# Substitutions in a nanobody designed against a PqqD family protein

The site on this target, a PqqD family protein from Phocaeicola, posed a problem of mixed chemistry. Its helices and loops placed nonpolar side chains among acidic and basic ones, so a binder had to cover greasy surface without leaving nearby charges stranded. All structures and binding outcomes described here came from computation, not experiment.

Target sequence, possibly a single domain of the protein: MKNDKIRPKNGLQLRKIGDRYMIVDSVDGATNLCDVYSLNRTAARIWEYIGENASTFDELAGWLCDTYAVEKETLTRDLERLLVQWETEGLITLIPNG

Starting nanobody: QVQLVESGGGVVQTGDSLMLSCTVSGHTSSIHTMGWFRQTPRKQREFVAAITVLFGVTIYGNSVKGRFTVSRDNAKNMVYLRMNSLKPEDTAVYFCAVGTSSDSDFTRPEGVDYWGQGTQVTVSS

Computed backbone of the complex, before any changes:
Amino acid sequence: MKNDKIRPKNGLQLRKIGDRYMIVDSVDGATNLCDVYSLNRTAARIWEYIGENASTFDELAGWLCDTYAVEKETLTRDLERLLVQWETEGLITLIPNG
Amino acid sequence: QVQLVESGGGVVQTGDSLMLSCTVSGHTSSIHTMGWFRQTPRKQREFVAAITVLFGVTIYGNSVKGRFTVSRDNAKNMVYLRMNSLKPEDTAVYFCAVGTSSDSDFTRPEGVDYWGQGTQVTVSS
Repeated sequence: MKNDKIRPKNGLQLRKIGDRYMIVDSVDGATNLCDVYSLNRTAARIWEYIGENASTFDELAGWLCDTYAVEKETLTRDLERLLVQWETEGLITLIPNG
Repeated sequence: QVQLVESGGGVVQTGDSLMLSCTVSGHTSSIHTMGWFRQTPRKQREFVAAITVLFGVTIYGNSVKGRFTVSRDNAKNMVYLRMNSLKPEDTAVYFCAVGTSSDSDFTRPEGVDYWGQGTQVTVSS
């Protein structure tokens, strides 16, 4: 994962539904995904970022450290957990870098 | 210091749903993880569920995955546990738990920095 570029799987969209951000299939609308695909605001910003620019783990961690005043080791651990969850749920594509 | 107050426990039937709430107050800026453990008499506290503060990543114990959902309300500093498809084996005292260190394993009791008083959940057959 560290050297791979990370991007959203094609056909998925982020929508705000009430107070929640949810990843939905663009063909079928907002309610096909269960609560397991809901995101808080911070995770939603990461989703939008990789949707604009496929990014490596280190590029994401660097951007997040510059954006949030959080200790790097804490941020890196939490980011890894997030991305592993997204990969397990089939939400992202990993593109080998080189 | 951090204070935790649980609510929502009670007696329900097999197959029922129940939602627990926990109000978290005090010095909340240091919190990294919030969640739930449960304990039956003469046993160690068992990890149930957790949610991380920064990205909202959820983690579940194997015995509850697919049936329980942990969530939080940032504006109110509350954490919730929605328990669906309850079984007699879910009968326990449920504890709200908070971790203030990213280096600790929150899935173990040793990784918890603050505990609530506990609320009883009893599931009748």

Residues were numbered sequentially along each chain, not by an antibody scheme. Every substitution was made in the nanobody, whose three binding loops are CDR1, CDR2 and CDR3. Each mutant was built on and compared with the current lead, initially the starting design.

## Mutant 1

Changing aspartate 113 to glutamate left predicted binding essentially unchanged. Neither side chain made steady contact with the target from this CDR3 position, so lengthening the acid had little to act on. The starting design remained the current lead.

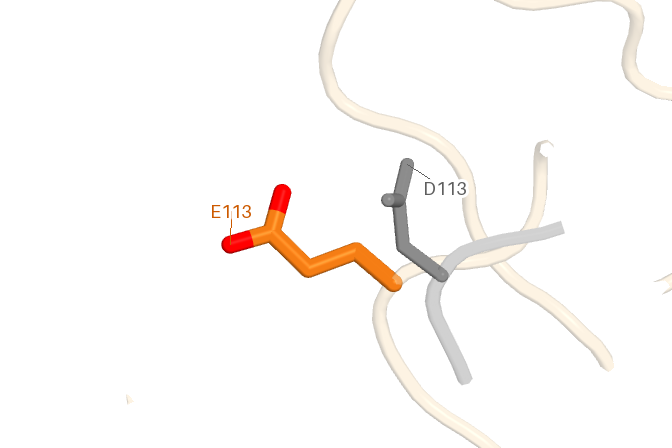
Aspartate 113 to glutamate, with the old side chain gray and the new one orange; target residues, blue in these close-ups, are too distant to appear. In every panel, a dashed line is a polar contact in that particular model; some don't hold up in repeat predictions, and the text doesn't count them.

## Mutant 2

Valine 57 to leucine, together with serine 102 to glutamate, was predicted to impair binding. In CDR2, Val57 had rested against target Arg81 and Leu82; in CDR3, Ser102 had hydrogen-bonded to target Thr74 and, through its backbone, to Arg77. The mutant could not be placed reliably, and the two effects could not be separated. Neither substitution was kept.

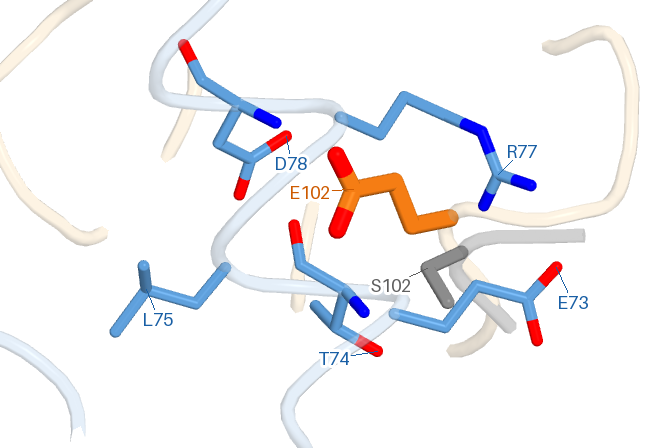
Serine 102 to glutamate, overlaid on the earlier pose, with target Glu73, Thr74, Arg77 and Asp78.

## Mutant 3

The mutant combining phenylalanine 55 to valine and glycine 56 to lysine was expected to be a weaker binder. Phe55 in CDR2 had lain against target Thr42, Ile46, Asp78, Leu79 and Leu82, a largely nonpolar helical patch, while Gly56 only grazed target Asn40. No dependable binding arrangement emerged. Valine may have been too short, lysine too bulky, or both, and the pair was discarded.

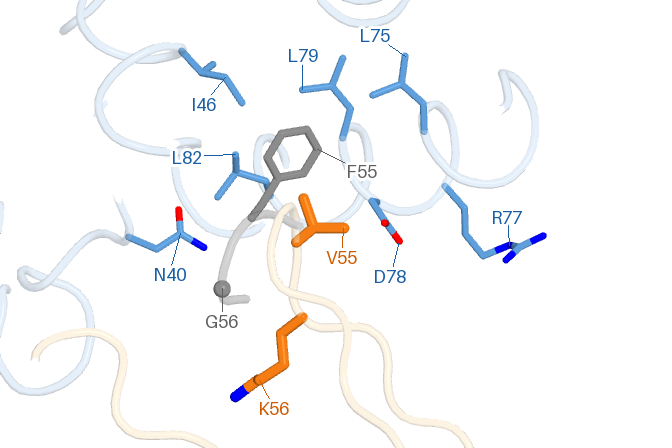
Phenylalanine 55 to valine and glycine 56 to lysine, near target Asn40, Ile46, Leu79 and Leu82.

## Mutant 4

With valine 53 to isoleucine and aspartate 103 to serine, the modelled interaction got stronger. Position 53 in CDR2 skimmed target Asn40 before and after. Asp103 in CDR3 had formed a salt bridge with target Arg77 but sat near the like-charged Glu73; serine only brushed both. Elsewhere, nanobody Thr52, Leu54 and Ile59 gained packing against target Asp78, Thr42 and Arg81, respectively. Relief of repulsion or a better-seated CDR2 could have contributed, although neither substitution was tested alone. This mutant became the current lead.

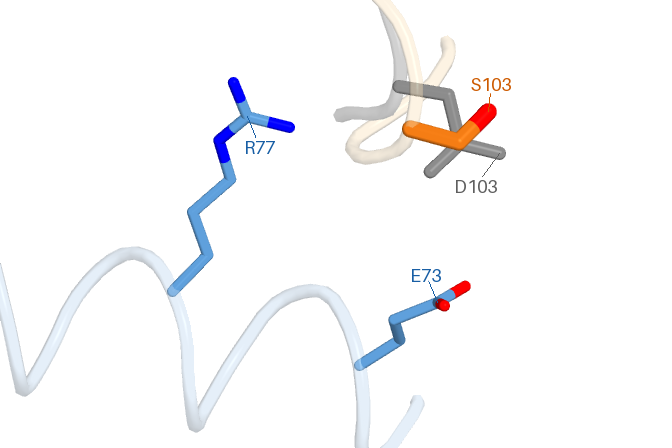
Aspartate 103 to serine, beside target Glu73 and Arg77.

## Mutant 5

Substitution of phenylalanine 55 to asparagine was predicted to impair binding severely. The ring's contacts, including target Ile46, Leu79 and Leu82, gave way to a model with no reliable pose. A small polar amide was probably a poor cover for these hydrocarbon side chains, which offered it no hydrogen bonds. The current lead stood.

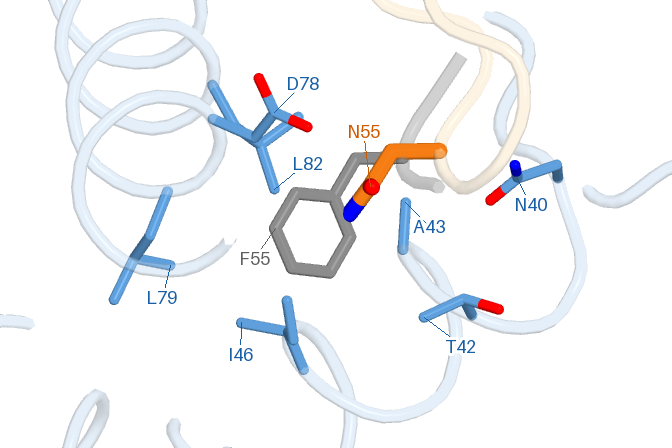
Phenylalanine 55 to asparagine, overlaid on the earlier pose, with target Thr42, Ile46, Leu79 and Leu82.

## Mutant 6

Changing phenylalanine 55 to leucine was predicted to improve binding. Leucine retained the packing against target Thr42, Asp78 and Leu79 but no longer reached Ile46 or Leu82. Broader contact had therefore been no advantage; a smaller, more flexible side chain that was still nonpolar may have fitted the patch more comfortably. Leu55 was carried forward in the current lead.

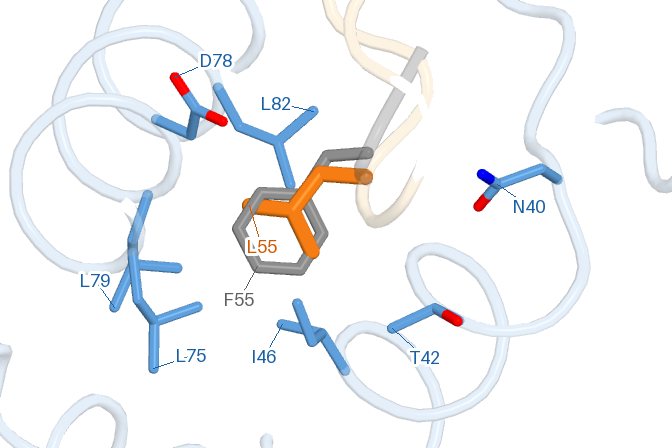
Phenylalanine 55 to leucine, among target Thr42, Ile46, Asp78, Leu79 and Leu82.

## Mutant 7

The modelled interaction got weaker with valine 57 to leucine alone. The longer side chain still met target Arg81 but exchanged Leu82 for the polar Gln85. Nanobody Thr52 also lost its packing on target Asp78, as did Leu55 on target Thr42, suggesting that the extra length had nudged CDR2 out of place. Valine was retained.

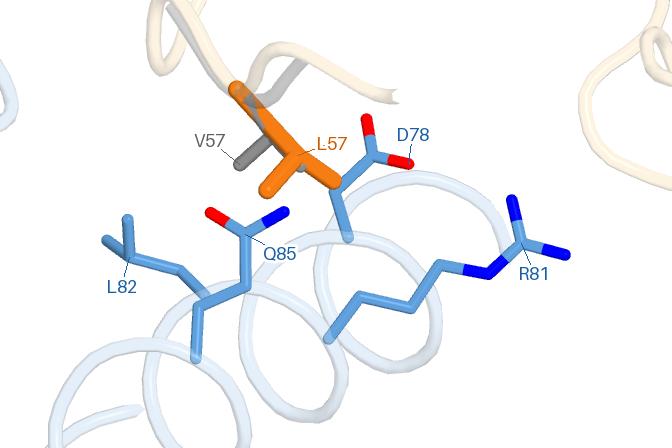
Valine 57 to leucine, near target Arg81, Leu82 and Gln85.

## Mutant 8

Glycine 56 to lysine, paired with serine 102 to glycine, gave what was expected to be a much weaker binder. Gly56 had only skirted target Asn40, and Ser102 by then lay lightly against target Glu71, Thr74 and Arg77. These faint contacts did not explain why no convincing complex was obtained; altered loop shape at either position was a possibility. Both substitutions were dropped.

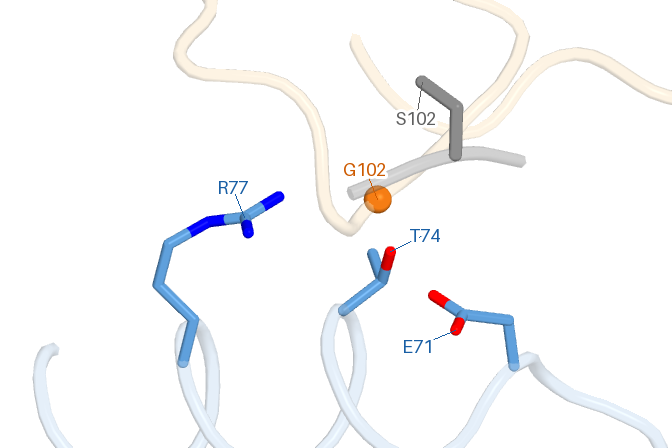
Serine 102 to glycine, overlaid on the earlier pose, with target Glu71, Thr74 and Arg77.

## Mutant 9

Serine 104 to glycine made no appreciable difference to the modelled interaction. Both residues made only glancing contact with target Arg77 from CDR3, so the serine hydroxyl appeared dispensable. The current lead was unchanged.

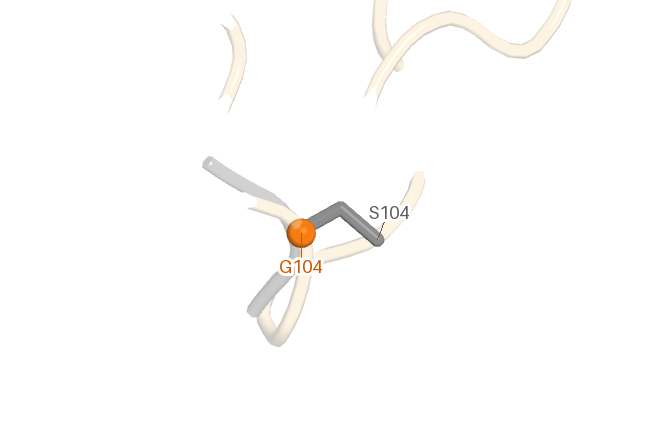
Serine 104 to glycine, with no target residue near enough to be drawn.

## Mutant 10

Changing threonine 52 to glutamate was predicted to impair binding. Thr52 in CDR2 had packed against target Asp78; glutamate formed a salt bridge with target Arg81 but brought negative charge close to that aspartate. Nanobody Leu54 lost its packing and backbone hydrogen bond to target Thr42, His32 moved from target Thr74 to Asp78, and Leu55 gained target Leu82. Repulsion and rearrangement seemingly outweighed the new ion pair, and threonine stayed.

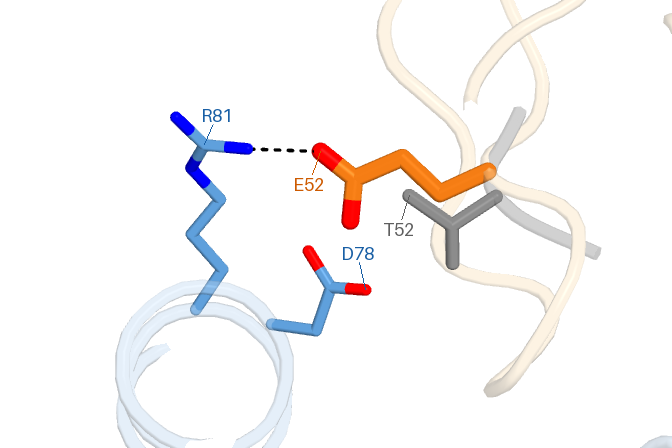
Threonine 52 to glutamate, beside target Asp78 and Arg81.

## Mutant 11

The modelled interaction got much weaker with leucine 54 to alanine and serine 104 to lysine. Leu54 in CDR2 had nestled against target Thr42, Tyr68 and Val70, with backbone hydrogen bonds to Asn40 and Thr42. The mutant had no trustworthy pose. Alanine would have removed most of that nonpolar surface, while lysine would have put positive charge near target Arg77; either could have contributed. Neither was adopted.

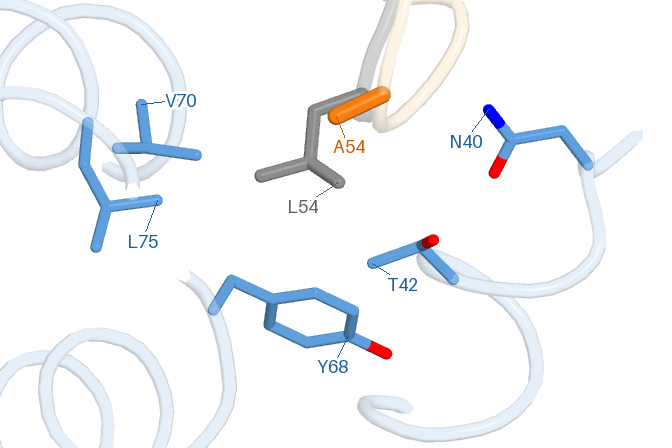
Leucine 54 to alanine, overlaid on the earlier pose, with target Asn40, Thr42, Tyr68 and Val70.

## Mutant 12

On its own, glycine 56 to valine was predicted to impair binding greatly. Glycine had made only marginal contact with target Asn40, yet the mutant could not be positioned with confidence. CDR2 may have needed a backbone conformation readily available only to glycine, or lacked room for a side chain here. This would also fit both earlier mutants carrying Lys56. Glycine was kept.

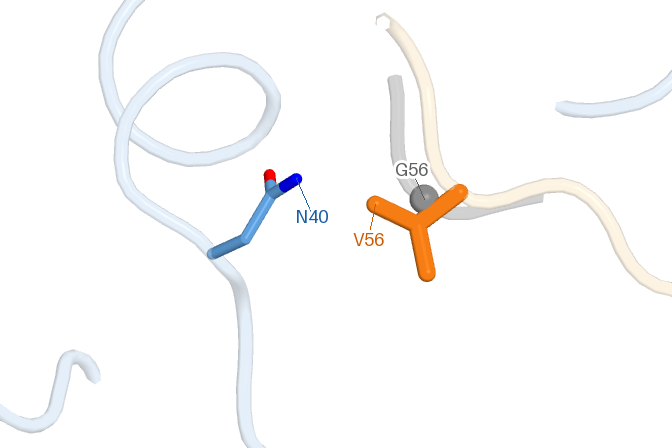
Glycine 56 to valine, next to target Asn40.

## Mutant 13

The serine 104 to threonine mutant was expected to bind about as well as the current lead, and did not replace it. Threonine, like serine and glycine, scarcely met target Arg77, suggesting that small residues were interchangeable here.

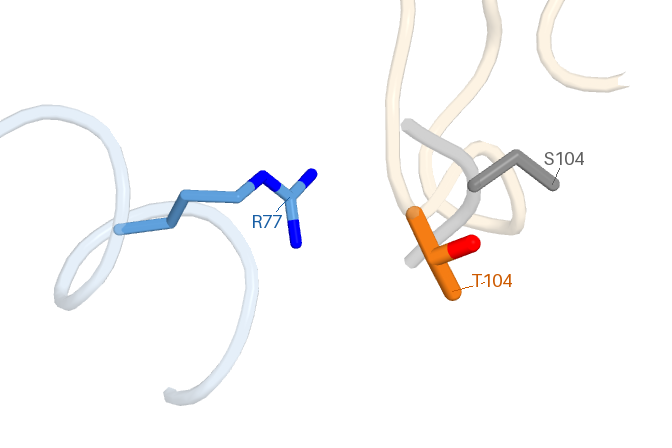
Serine 104 to threonine, near target Arg77.

## Mutant 14

Combining histidine 32 to tyrosine with leucine 54 to lysine produced a far weaker modelled interaction. His32 in CDR1 had leaned on target Thr74, and Leu54 on target Thr42, Tyr68 and Val70. No well-defined complex remained. A charge was probably ill suited to the surface that leucine had covered, but the larger ring at position 32 could also have interfered. The pair was set aside.

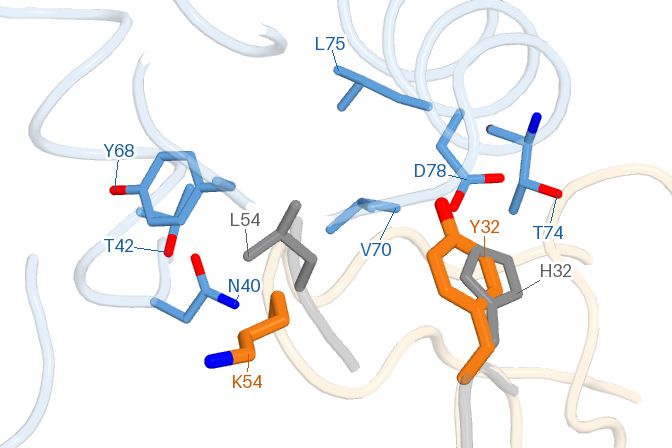
Leucine 54 to lysine and histidine 32 to tyrosine, overlaid on the earlier pose, with target Thr42, Tyr68, Val70 and Thr74.

## Mutant 15

Leucine 54 to valine with leucine 55 to phenylalanine was expected to yield a much weaker binder. Val54 kept target Asn40 and Val70 but lost Thr42 and Tyr68, turning instead to Asp78. Phe55 additionally reached target Ala43, Ile46 and Leu82. Both backbones hydrogen-bonded to target Asn40 and Asp78, and nanobody Thr52 also bonded to Asp78, while Thr58 lost its backbone bond to target Gln85. The loop had apparently settled less favorably despite its new contacts, for which neither substitution alone could be blamed. Both leucines were retained.

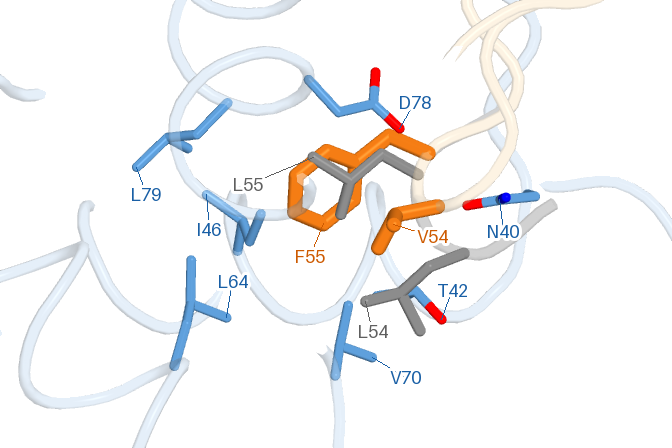
Leucine 55 to phenylalanine and leucine 54 to valine, among target Asn40, Thr42, Ile46, Val70 and Asp78.

## Mutant 16

Glycine 56 to threonine and serine 104 to valine together were predicted to impair binding sharply. The original residues had only brushed target Asn40 and Arg77, respectively, and the mutant's placement was uncertain. Threonine branches close to the backbone, as valine does, so the result echoed mutant 12, although a contribution from Val104 was not excluded. Neither substitution went forward.

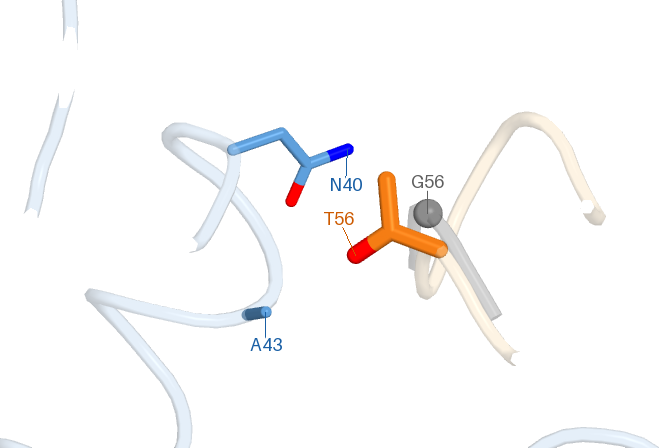
Glycine 56 to threonine, near target Asn40 and Ala43.

## Mutant 17

The threonine 58 to arginine mutant was expected to be a stronger binder. This CDR2 position kept its backbone hydrogen bond to target Gln85, while arginine reached target Asp35, packing against it and forming both a salt bridge and a hydrogen bond to its backbone. Nanobody Tyr60, in the framework, also gained a hydrogen bond to that aspartate. These additions apparently outweighed the nearby positive charge of target Arg20. The mutant became the current lead.

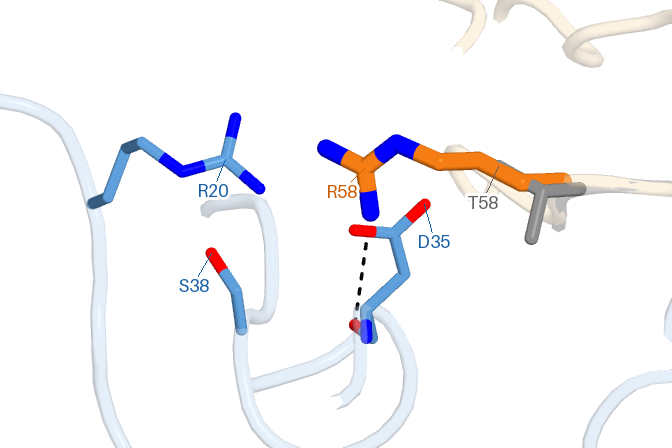
Threonine 58 to arginine, with target Arg20, Asp35 and Ser38.

## Mutant 18

With serine 103 to tryptophan, the modelled interaction got weaker. The backbone hydrogen bond from this position to target Arg77 persisted, and nanobody Ser102 gained packing and a hydrogen bond with target Thr74. The contacts did not account for the outcome, although the large ring itself found no packing partner. Serine remained.

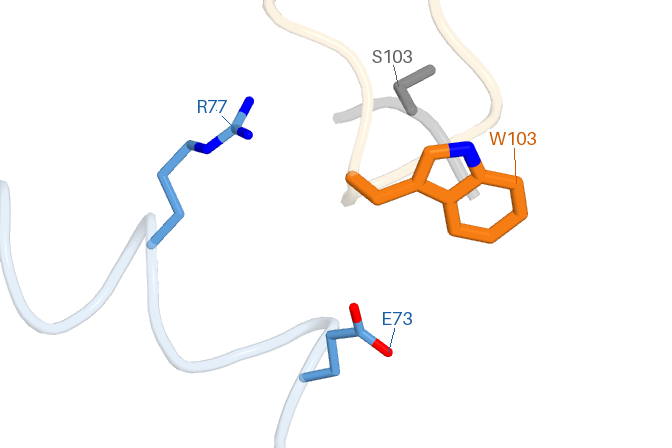
Serine 103 to tryptophan, beside target Glu73 and Arg77.

## Mutant 19

Changing leucine 54 to glycine was predicted to impair binding profoundly. Without the side chain that had covered target Thr42, Tyr68 and Val70, no credible pose was found. Lost packing and a looser backbone were plausible causes, consistent with the mutants in which alanine, lysine or valine had accompanied another substitution. Leucine was kept.

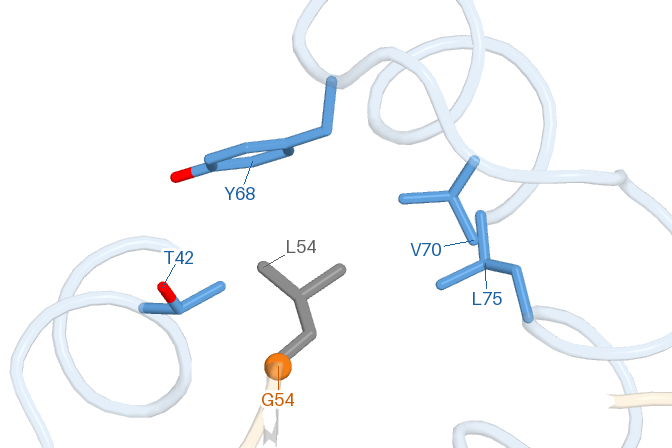
Leucine 54 to glycine, overlaid on the earlier pose, with target Thr42, Tyr68 and Val70.

## Final design and preferences of the site

The best design overall was mutant 17, carrying valine 53 to isoleucine, phenylalanine 55 to leucine, threonine 58 to arginine and aspartate 103 to serine. It was expected to be a much stronger binder than the starting nanobody, although its predicted interface was only moderately confident.

Final nanobody: QVQLVESGGGVVQTGDSLMLSCTVSGHTSSIHTMGWFRQTPRKQREFVAAITILLGVRIYGNSVKGRFTVSRDNAKNMVYLRMNSLKPEDTAVYFCAVGTSSSSDFTRPEGVDYWGQGTQVTVSS

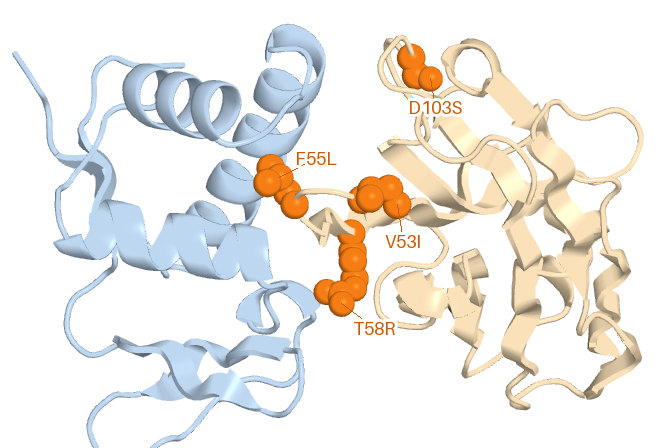
The final complex, with the target pale blue, the nanobody pale orange and side chains differing from the start as orange spheres.

The predictions favored an interface carried by CDR2. They preferred leucine at position 54, against target Thr42, Tyr68 and Val70, and leucine at 55, against target Thr42, Asp78 and Leu79, followed by glycine at 56. They also favored neutral threonine at 52 beside target Asp78, compact valine at 57 on target Leu82, and arginine at 58 paired with target Asp35. CDR3 supported this core through backbone hydrogen bonds to target Thr74 and Arg77 and a salt bridge from nanobody Asp105 to target Arg81. Small neutral residues suited positions 103 and 104.

The predictions disfavored shortening Leu54, making position 55 polar, replacing Gly56, lengthening Val57, adding an acid at 52 or placing a large ring at 103. Extra contacts alone were no guide: the favored substitutions preserved the seating of CDR2, and added charge helped where it found a partner without disturbing that loop.